Mutations in a minibinder against a Chlorobaculum nucleotidyltransferase family protein

The target is a nucleotidyltransferase family protein from Chlorobaculum.

Target sequence: MEIPLDMLRTICKECSVRKLSIVGSIARGDEGPESDVDLLVEFKRQGSPLRQYMETKKRFEKLFHRKVDLIERSAMRNKRFEASVLQDEKVIYEA

Starting binder sequence: MKELIEEIPDALKKVAKIVGGKEGEEISIEVKKTPKNPKEVVEFVVKKMAEIFKKAKKNKKGKISDEARSLYKQFEAQYEEMEKEEKKKKKKQ

Co-folded model of the target and the binder:
């Protein structure tokens, strides 16, 4: 899967994303043609966090033409899964 | 900020889908009864999702995804911002 990095960076700037990473099967390179895109995100604080999250998810789903699982980094609960995610994590935007 | 009223219905659809089952349906039904106050809607969703997460801890089939937790966290943050905005308006009076 080829990632349109210039467009992705534009979305991150416009949606006030502080840090964005690809995780999961795409980060490992073993995705299928219909694999969901797993993104790990950290947002800059702003007055409409719910709108920020929903808009960011919508914009990335349009960009990738696939379902996006948008995971906020501080919301991960399973420590073993978190360790695995961080091992495979590919940081693709950091403000 | 004012556009939040337009985003709440879509966000609630995603919450109901992620939660699923009767609990997801209950959220959809109760929000339909909610008055025009967006803060009350957000507060209701935070309380309801907290109840669902507590239930899921006791239920093997009720595991909560990291995406569901991410969305819940945004509702919590949204409620906190609405609280700040109310305090700001009171100070200007």
């Amino acid at each position: 899967m080829e990632i349109p990095l210039d467009m992705l960076r534009t979305i991150c700037k416009e949606c006030s994303v502080r840090k964005l990473s690809i995780v999961g099967s795409i980060a490992r390179g073993d995705e299928g043609p219909e694999s969901d895109v797993d993104l790990l995100v950290e947002f800059k604080r702003q007055g409409s966090p719910l709108r920020q999250y929903m808009e960011t998810k919508k914009r990335f789903e349009k960009l990738f033409h696939r379902k996006v699982d948008l995971i906020e980094r501080s919301a991960m609960r399973n420590k073993r899964f978190e360790a695995s995610v961080l091992q495979d994590e590919k940081v693709i935007y950091e403000a | 900020m004012k556009e939040l009223i337009e985003e709440i219905p879509d966000a609630l659809k995603k919450v109901a889908k992620i939660v699923g089952g009767k609990e997801g349906e209950e959220i959809s039904i109760e929000v339909k009864k909610t008055p025009k106050n967006p803060k009350e809607v957000v507060e209701f969703v935070v309380k309801k999702m907290a109840e669902i997460f507590k239930k899921a801890k006791k239920n093997k089939k009720g595991k909560i995804s990291d995406e569901a937790r991410s969305l819940y966290k945004q509702f919590e943050a949204q409620y906190e911002e609405m609280e700040k905005e109310e305090k700001k308006k009171k100070k200007k009076q």

All structures and effects on binding described here are computed predictions, not measurements.

1. D66E lengthens an aspartate in the binder's helix 4 that rests against target Ile71 and Met76. The mutation is predicted to enhance affinity, and the mutant becomes the parent. Glu66 additionally touches target Phe81 and hydrogen-bonds to the backbone of Arg77 and Asn78, probably because the extra methylene brings its carboxylate within reach.

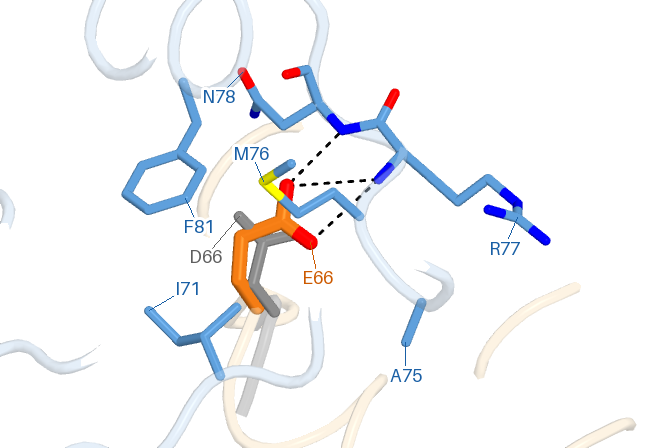
D66E (old side chain gray, new orange) beside target Ile71, Met76, Arg77, Asn78 and Phe81 (blue). These views use one predicted model apiece and draw its polar contacts as dashes; only those that persist from model to model count as bonds in the text.

2. K14D changes a helix 1 lysine lying on target Met54 and Lys57. In helix 4, E67A removes a salt bridge to target Lys57, and S70Y replaces a serine hydrogen-bonded to the target's Glu72 backbone. Predicted affinity sinks far below the parent's. No reliable complex emerges, although tyrosine plausibly crowds the serine's site.

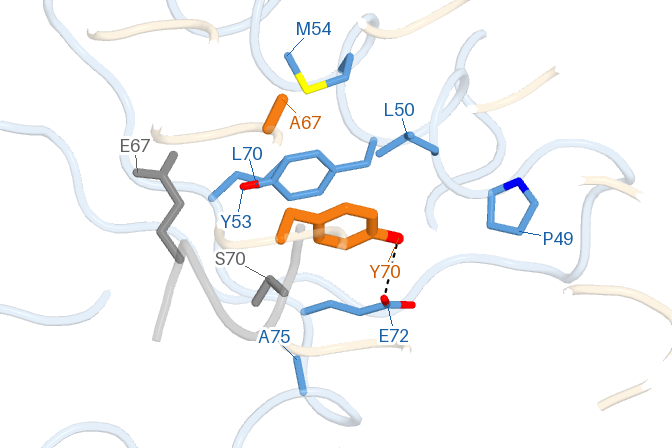
S70Y and E67A with target Tyr53, Met54 and Glu72.

3. E66I, E67K and E81L replace helix 4 glutamates that meet, respectively, the target's Arg77–Asn78 backbone, Lys57, and Gly47 and Pro49. The binder's modelled hold is far weaker. Its placement is uncertain, but isoleucine cannot make the side-chain hydrogen bonds, and lysine may repel target Lys57.

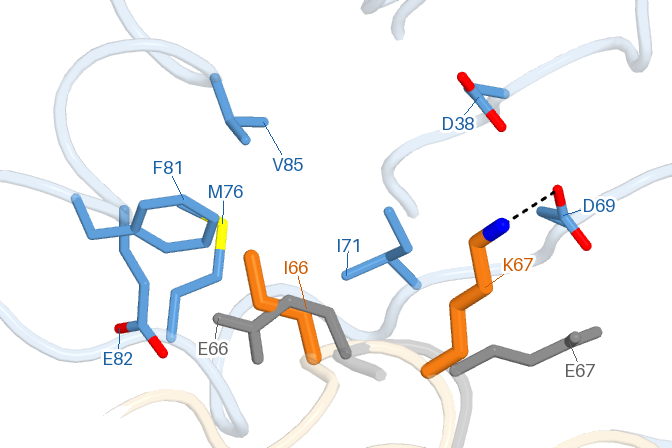
E66I and E67K with target Asp69, Ile71, Met76 and Phe81.

4. K14L alters the contact with target Met54 and Lys57, and Q78E a helix 4 glutamine bonded to the target's Leu50 backbone. V41I and K55R change helix 3 residues without steady target contacts. Together they make the predicted interaction far stronger, and all are kept. Leu14 retains the lysine's neighbors, perhaps with less repulsion, while Glu78 adds a hydrogen bond to target Ser48. Their contributions cannot be separated.

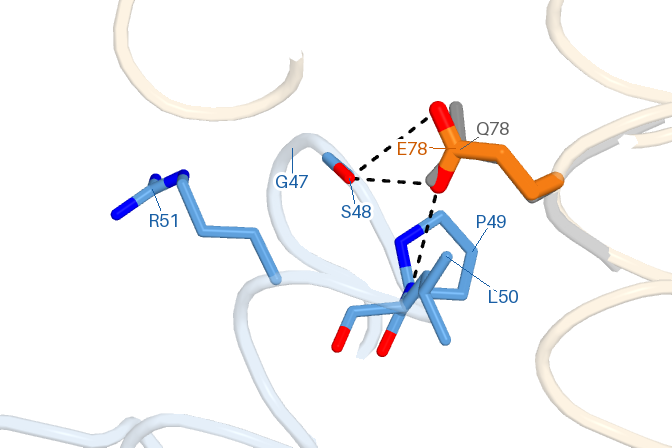
Q78E with target Ser48, Pro49 and Leu50.

5. M1S changes the binder's unengaged first residue, L4G a helix 1 leucine touching target Leu50, and Q74A a helix 4 glutamine that touches target Leu50 and Tyr53 and hydrogen-bonds to Glu72. The set is a predicted improvement for binding and is carried forward. Ala74 keeps the packing without the bond, Ser1 grazes target Ser48, and the Gly4 backbone hydrogen-bonds to it. Smaller side chains may permit a closer approach.

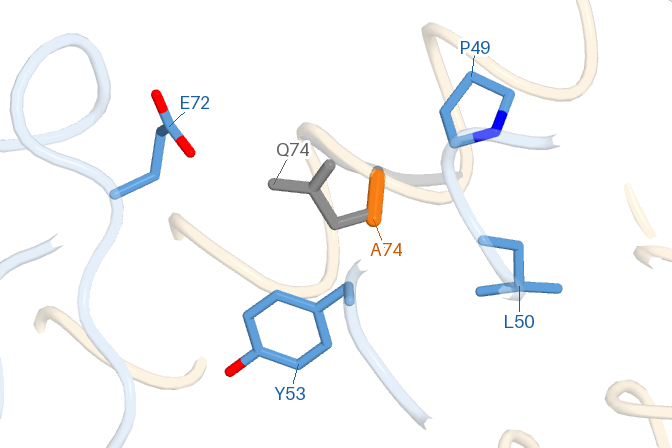
Q74A with target Leu50, Tyr53 and Glu72.

6. E66D and E78A alter the glutamates bonded to the target backbone, F75Y a helix 4 ring on target Leu50, and E81L a salt bridge to target Arg45. The combination is predicted to reduce affinity greatly. With no dependable pose, disruption at both hydrogen-bonding sites is only a plausible cause.

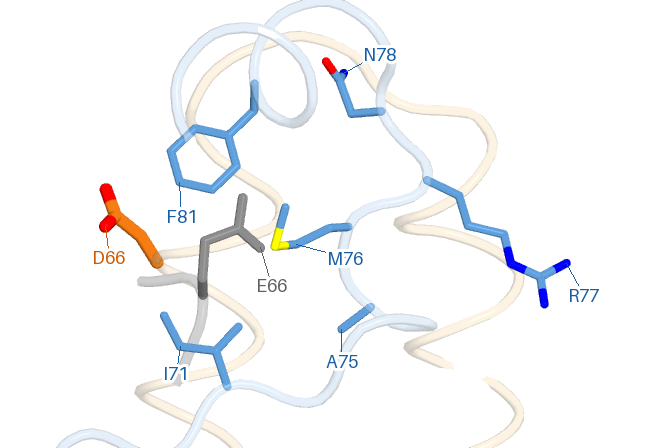
E66D with target Met76, Arg77 and Asn78.

7. E78L replaces only the glutamate bonded to target Ser48 and the Leu50 backbone. Computed affinity falls below the parent's. Leu78 still touches target Leu50, but those bonds vanish, as does the one from binder Gly4. A carboxylate probably suits this site because the start of a target helix exposes backbone NH groups.

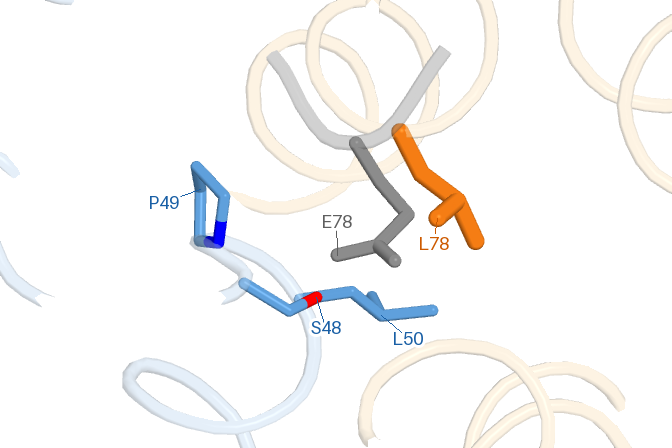
E78L with target Ser48, Pro49 and Leu50.

8. K17R changes a helix 1 residue brushing target Lys67, and K73D a helix 4 lysine hydrogen-bonded to target Ser74. A74M enlarges the alanine on target Leu50 and Tyr53, and A77L the one on target Pro49. The predicted hold is weaker. Arg17 sits near a like charge and Asp73 loses the bond, which may outweigh Met74's added contacts with target Pro49 and Glu72. Leu77 keeps the alanine's partner.

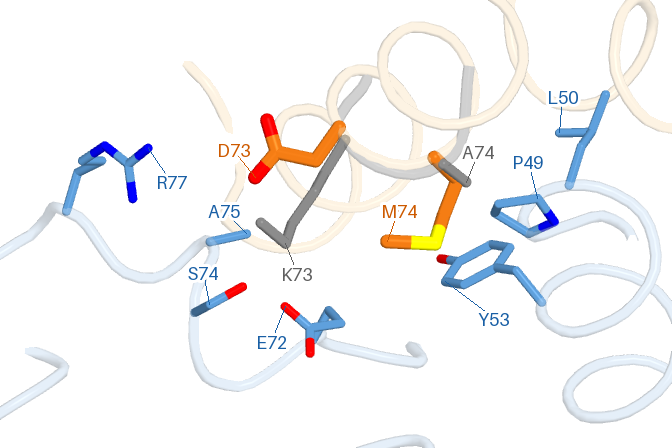
A74M and K73D with target Leu50, Tyr53, Glu72 and Ser74.

9. V31A in helix 2 and K57E in helix 3 change residues lacking steady contacts, while K63V removes a loop lysine near target Arg80. The modelled interaction is neither clearly stronger nor weaker, and the parent stays. Glu57 forms a salt bridge with target Arg77 and Val63 makes no lasting contact, so the charges look better matched, yet bring no evident gain.

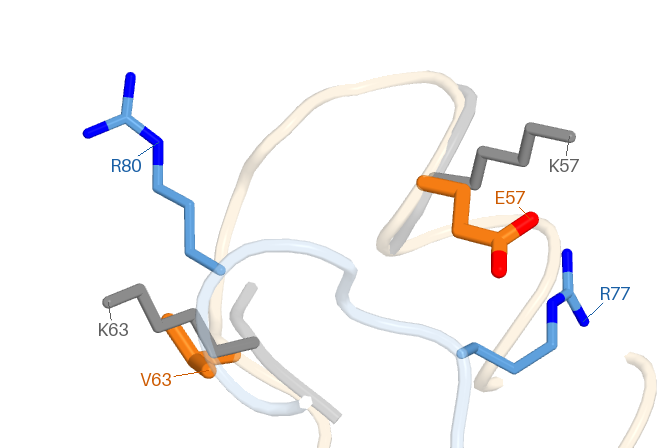
K63V and K57E with target Arg77 and Arg80.

10. K57E and A77L return alongside R69Y, replacing a helix 4 arginine against target Arg77, and E81V, replacing the glutamate on target Arg45 and Pro49. This is a computed improvement for binding and becomes the parent. Glu57 pairs with target Arg77 and Tyr69 lies against it, while Leu77 and Val81 touch target Pro49. Relieved repulsion and nonpolar packing probably help, though no mutation is isolated.

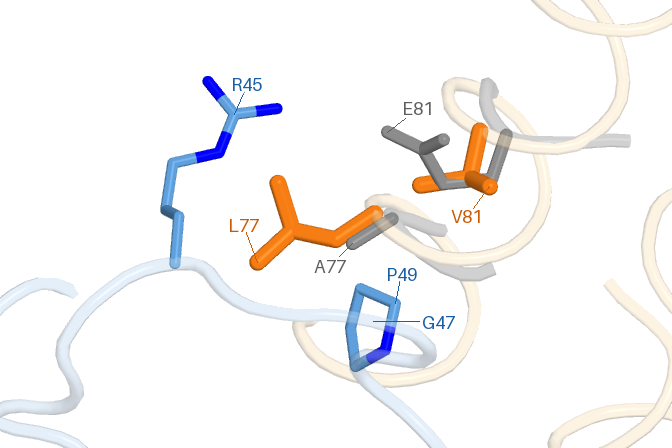
E81V and A77L with target Arg45, Gly47 and Pro49.

11. A11G deletes a helix 1 methyl group nestled against target Leu50 and Met54. The change is predicted to reduce affinity. Gly11 only skims target Met54, and binder Glu7 loses its salt bridge to target Lys58. The methyl probably fills a small hydrophobic space and steadies the helix.

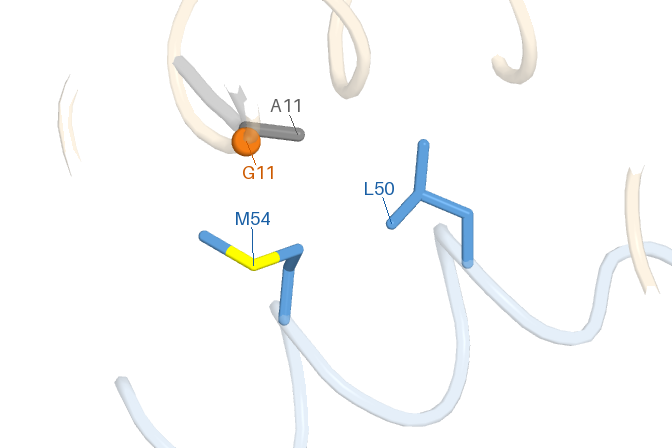
A11G with target Leu50 and Met54.

12. E57I removes the salt bridge to target Arg77, E66K reverses the charge facing that loop's backbone, and L71M changes a helix 4 contact with target Tyr53. Expected affinity drops below the parent's. Ile57 disengages, Met71 adds target Met54, and Lys66 touches target Ile71 and Val85 without the backbone bonds. The lost polar contacts are the likely cost.

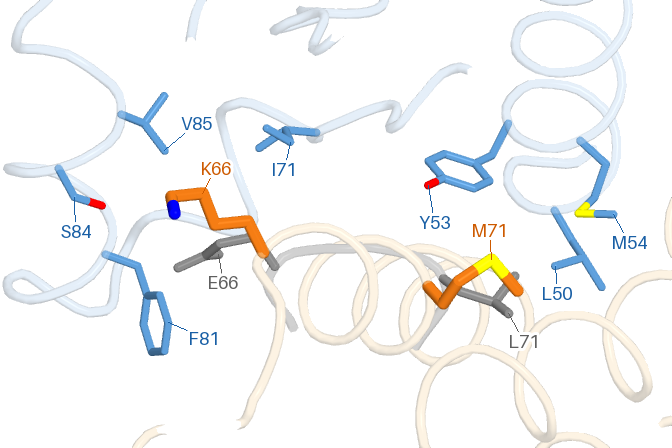
E66K and L71M with target Tyr53, Met54, Ile71 and Val85.

13. S1T and Y72D change residues in glancing contact with target Ser48 and Arg77, respectively, and L14I reshapes the leucine on target Met54 and Lys57. The computed hold is much weaker. No trustworthy structure explains why, although losing helix 4's Tyr72 might unsettle the binder's own fold.

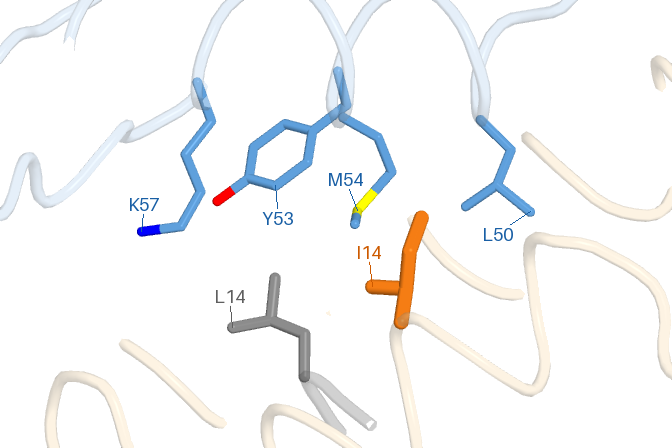
L14I, laid onto the parent's pose, with target Met54 and Lys57.

14. E7S and D10F remove helix 1 carboxylates paired with target Lys58, the former also with Arg51. S70D and L77E change residues against target Tyr53 and Pro49, respectively. Together they make the predicted interaction far weaker. The binding mode is unresolved, but sacrificing salt bridges while putting charge into packed sites is probably costly.

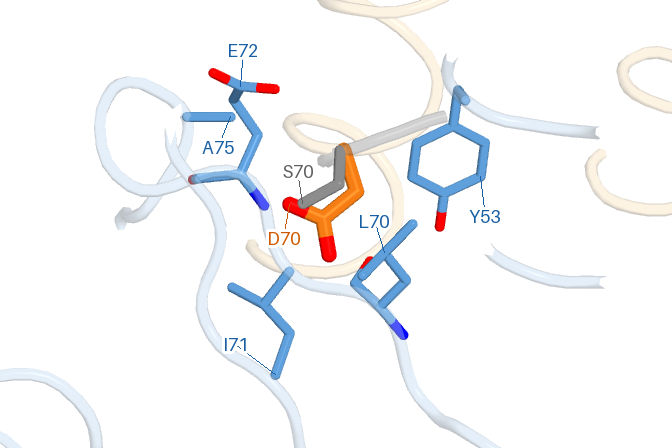
S70D, laid onto the parent's pose, with target Tyr53, Ile71 and Glu72.

15. E57P replaces the partner of target Arg77, and E67A that of target Lys57 and Lys67, while L71M and V81I alter contacts with target Tyr53 and Pro49. The set is a large predicted setback for binding. Met71 and Ile81 keep those contacts, but the salt bridges disappear, along with helix 1's links to target Lys58 and Ser48. Lost charge pairing may be responsible, and proline may also distort helix 3.

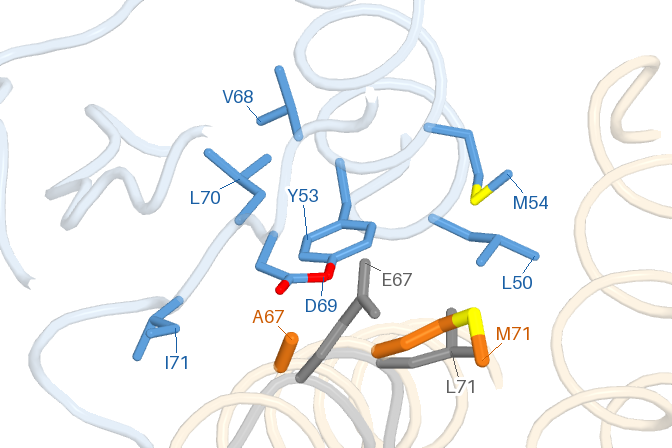
E67A and L71M with target Tyr53, Met54 and Asp69.

16. E7A trims a glutamate that pairs with target Arg51 and Lys58 but lies near target Glu55. The mutation is predicted to be roughly affinity-neutral and is not kept. Ala7 still touches target Leu50 and Arg51, and binder Glu3 takes up a salt bridge to that arginine, perhaps compensating.

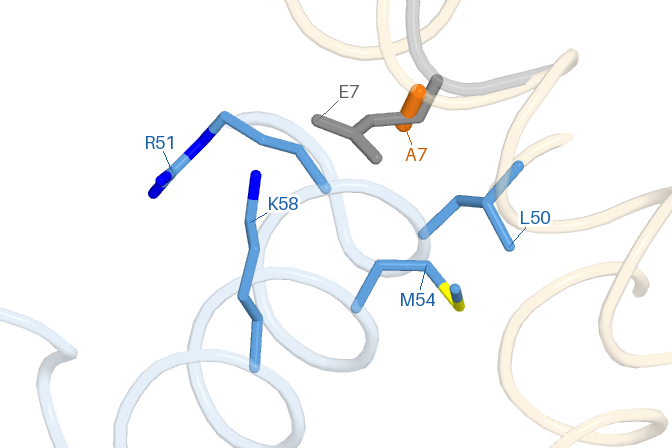
E7A with target Leu50, Arg51 and Lys58.

The best design is mutant 10, which also carries the mutations of mutants 1, 4 and 5. It has a confidently modelled interface and is predicted to bind far better than the starting binder.

Final binder sequence: SKEGIEEIPDALKLVAKIVGGKEGEEISIEVKKTPKNPKEIVEFVVKKMAEIFKRAEKNKKGKISEEAYSLYKAFELEYEVMEKEEKKKKKKQ

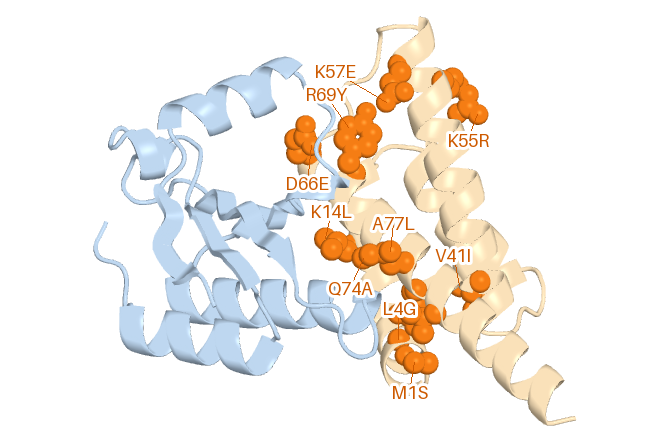
The final complex, with the target pale blue, the binder pale orange and side chains that differ from the start as orange spheres.

The predictions favor an interface carried by the binder's helix 4 and supported by helix 1. Single mutations give the clearest evidence: glutamate at binder position 66 to reach the target's Arg77–Asn78 backbone, glutamate at 78 to bond with target Ser48 and Leu50, and alanine rather than glycine at 11 against target Leu50 and Met54.

Combined mutations suggest, less firmly, that the binder should have small residues at 4, 70 and 74, nonpolar ones at 14, 77 and 81, and Glu67 facing the target's lysines. Near target Arg77, the favored design offers Tyr69 and Glu57 in place of positive charges. The predictions discourage stripping the hydrogen-bonding groups from binder positions 66 and 78 and, more tentatively, removing the acid at 67 or adding bulk or charge at 70. A salt bridge alone is a poor guide, since binder Glu7 can be replaced at little predicted cost.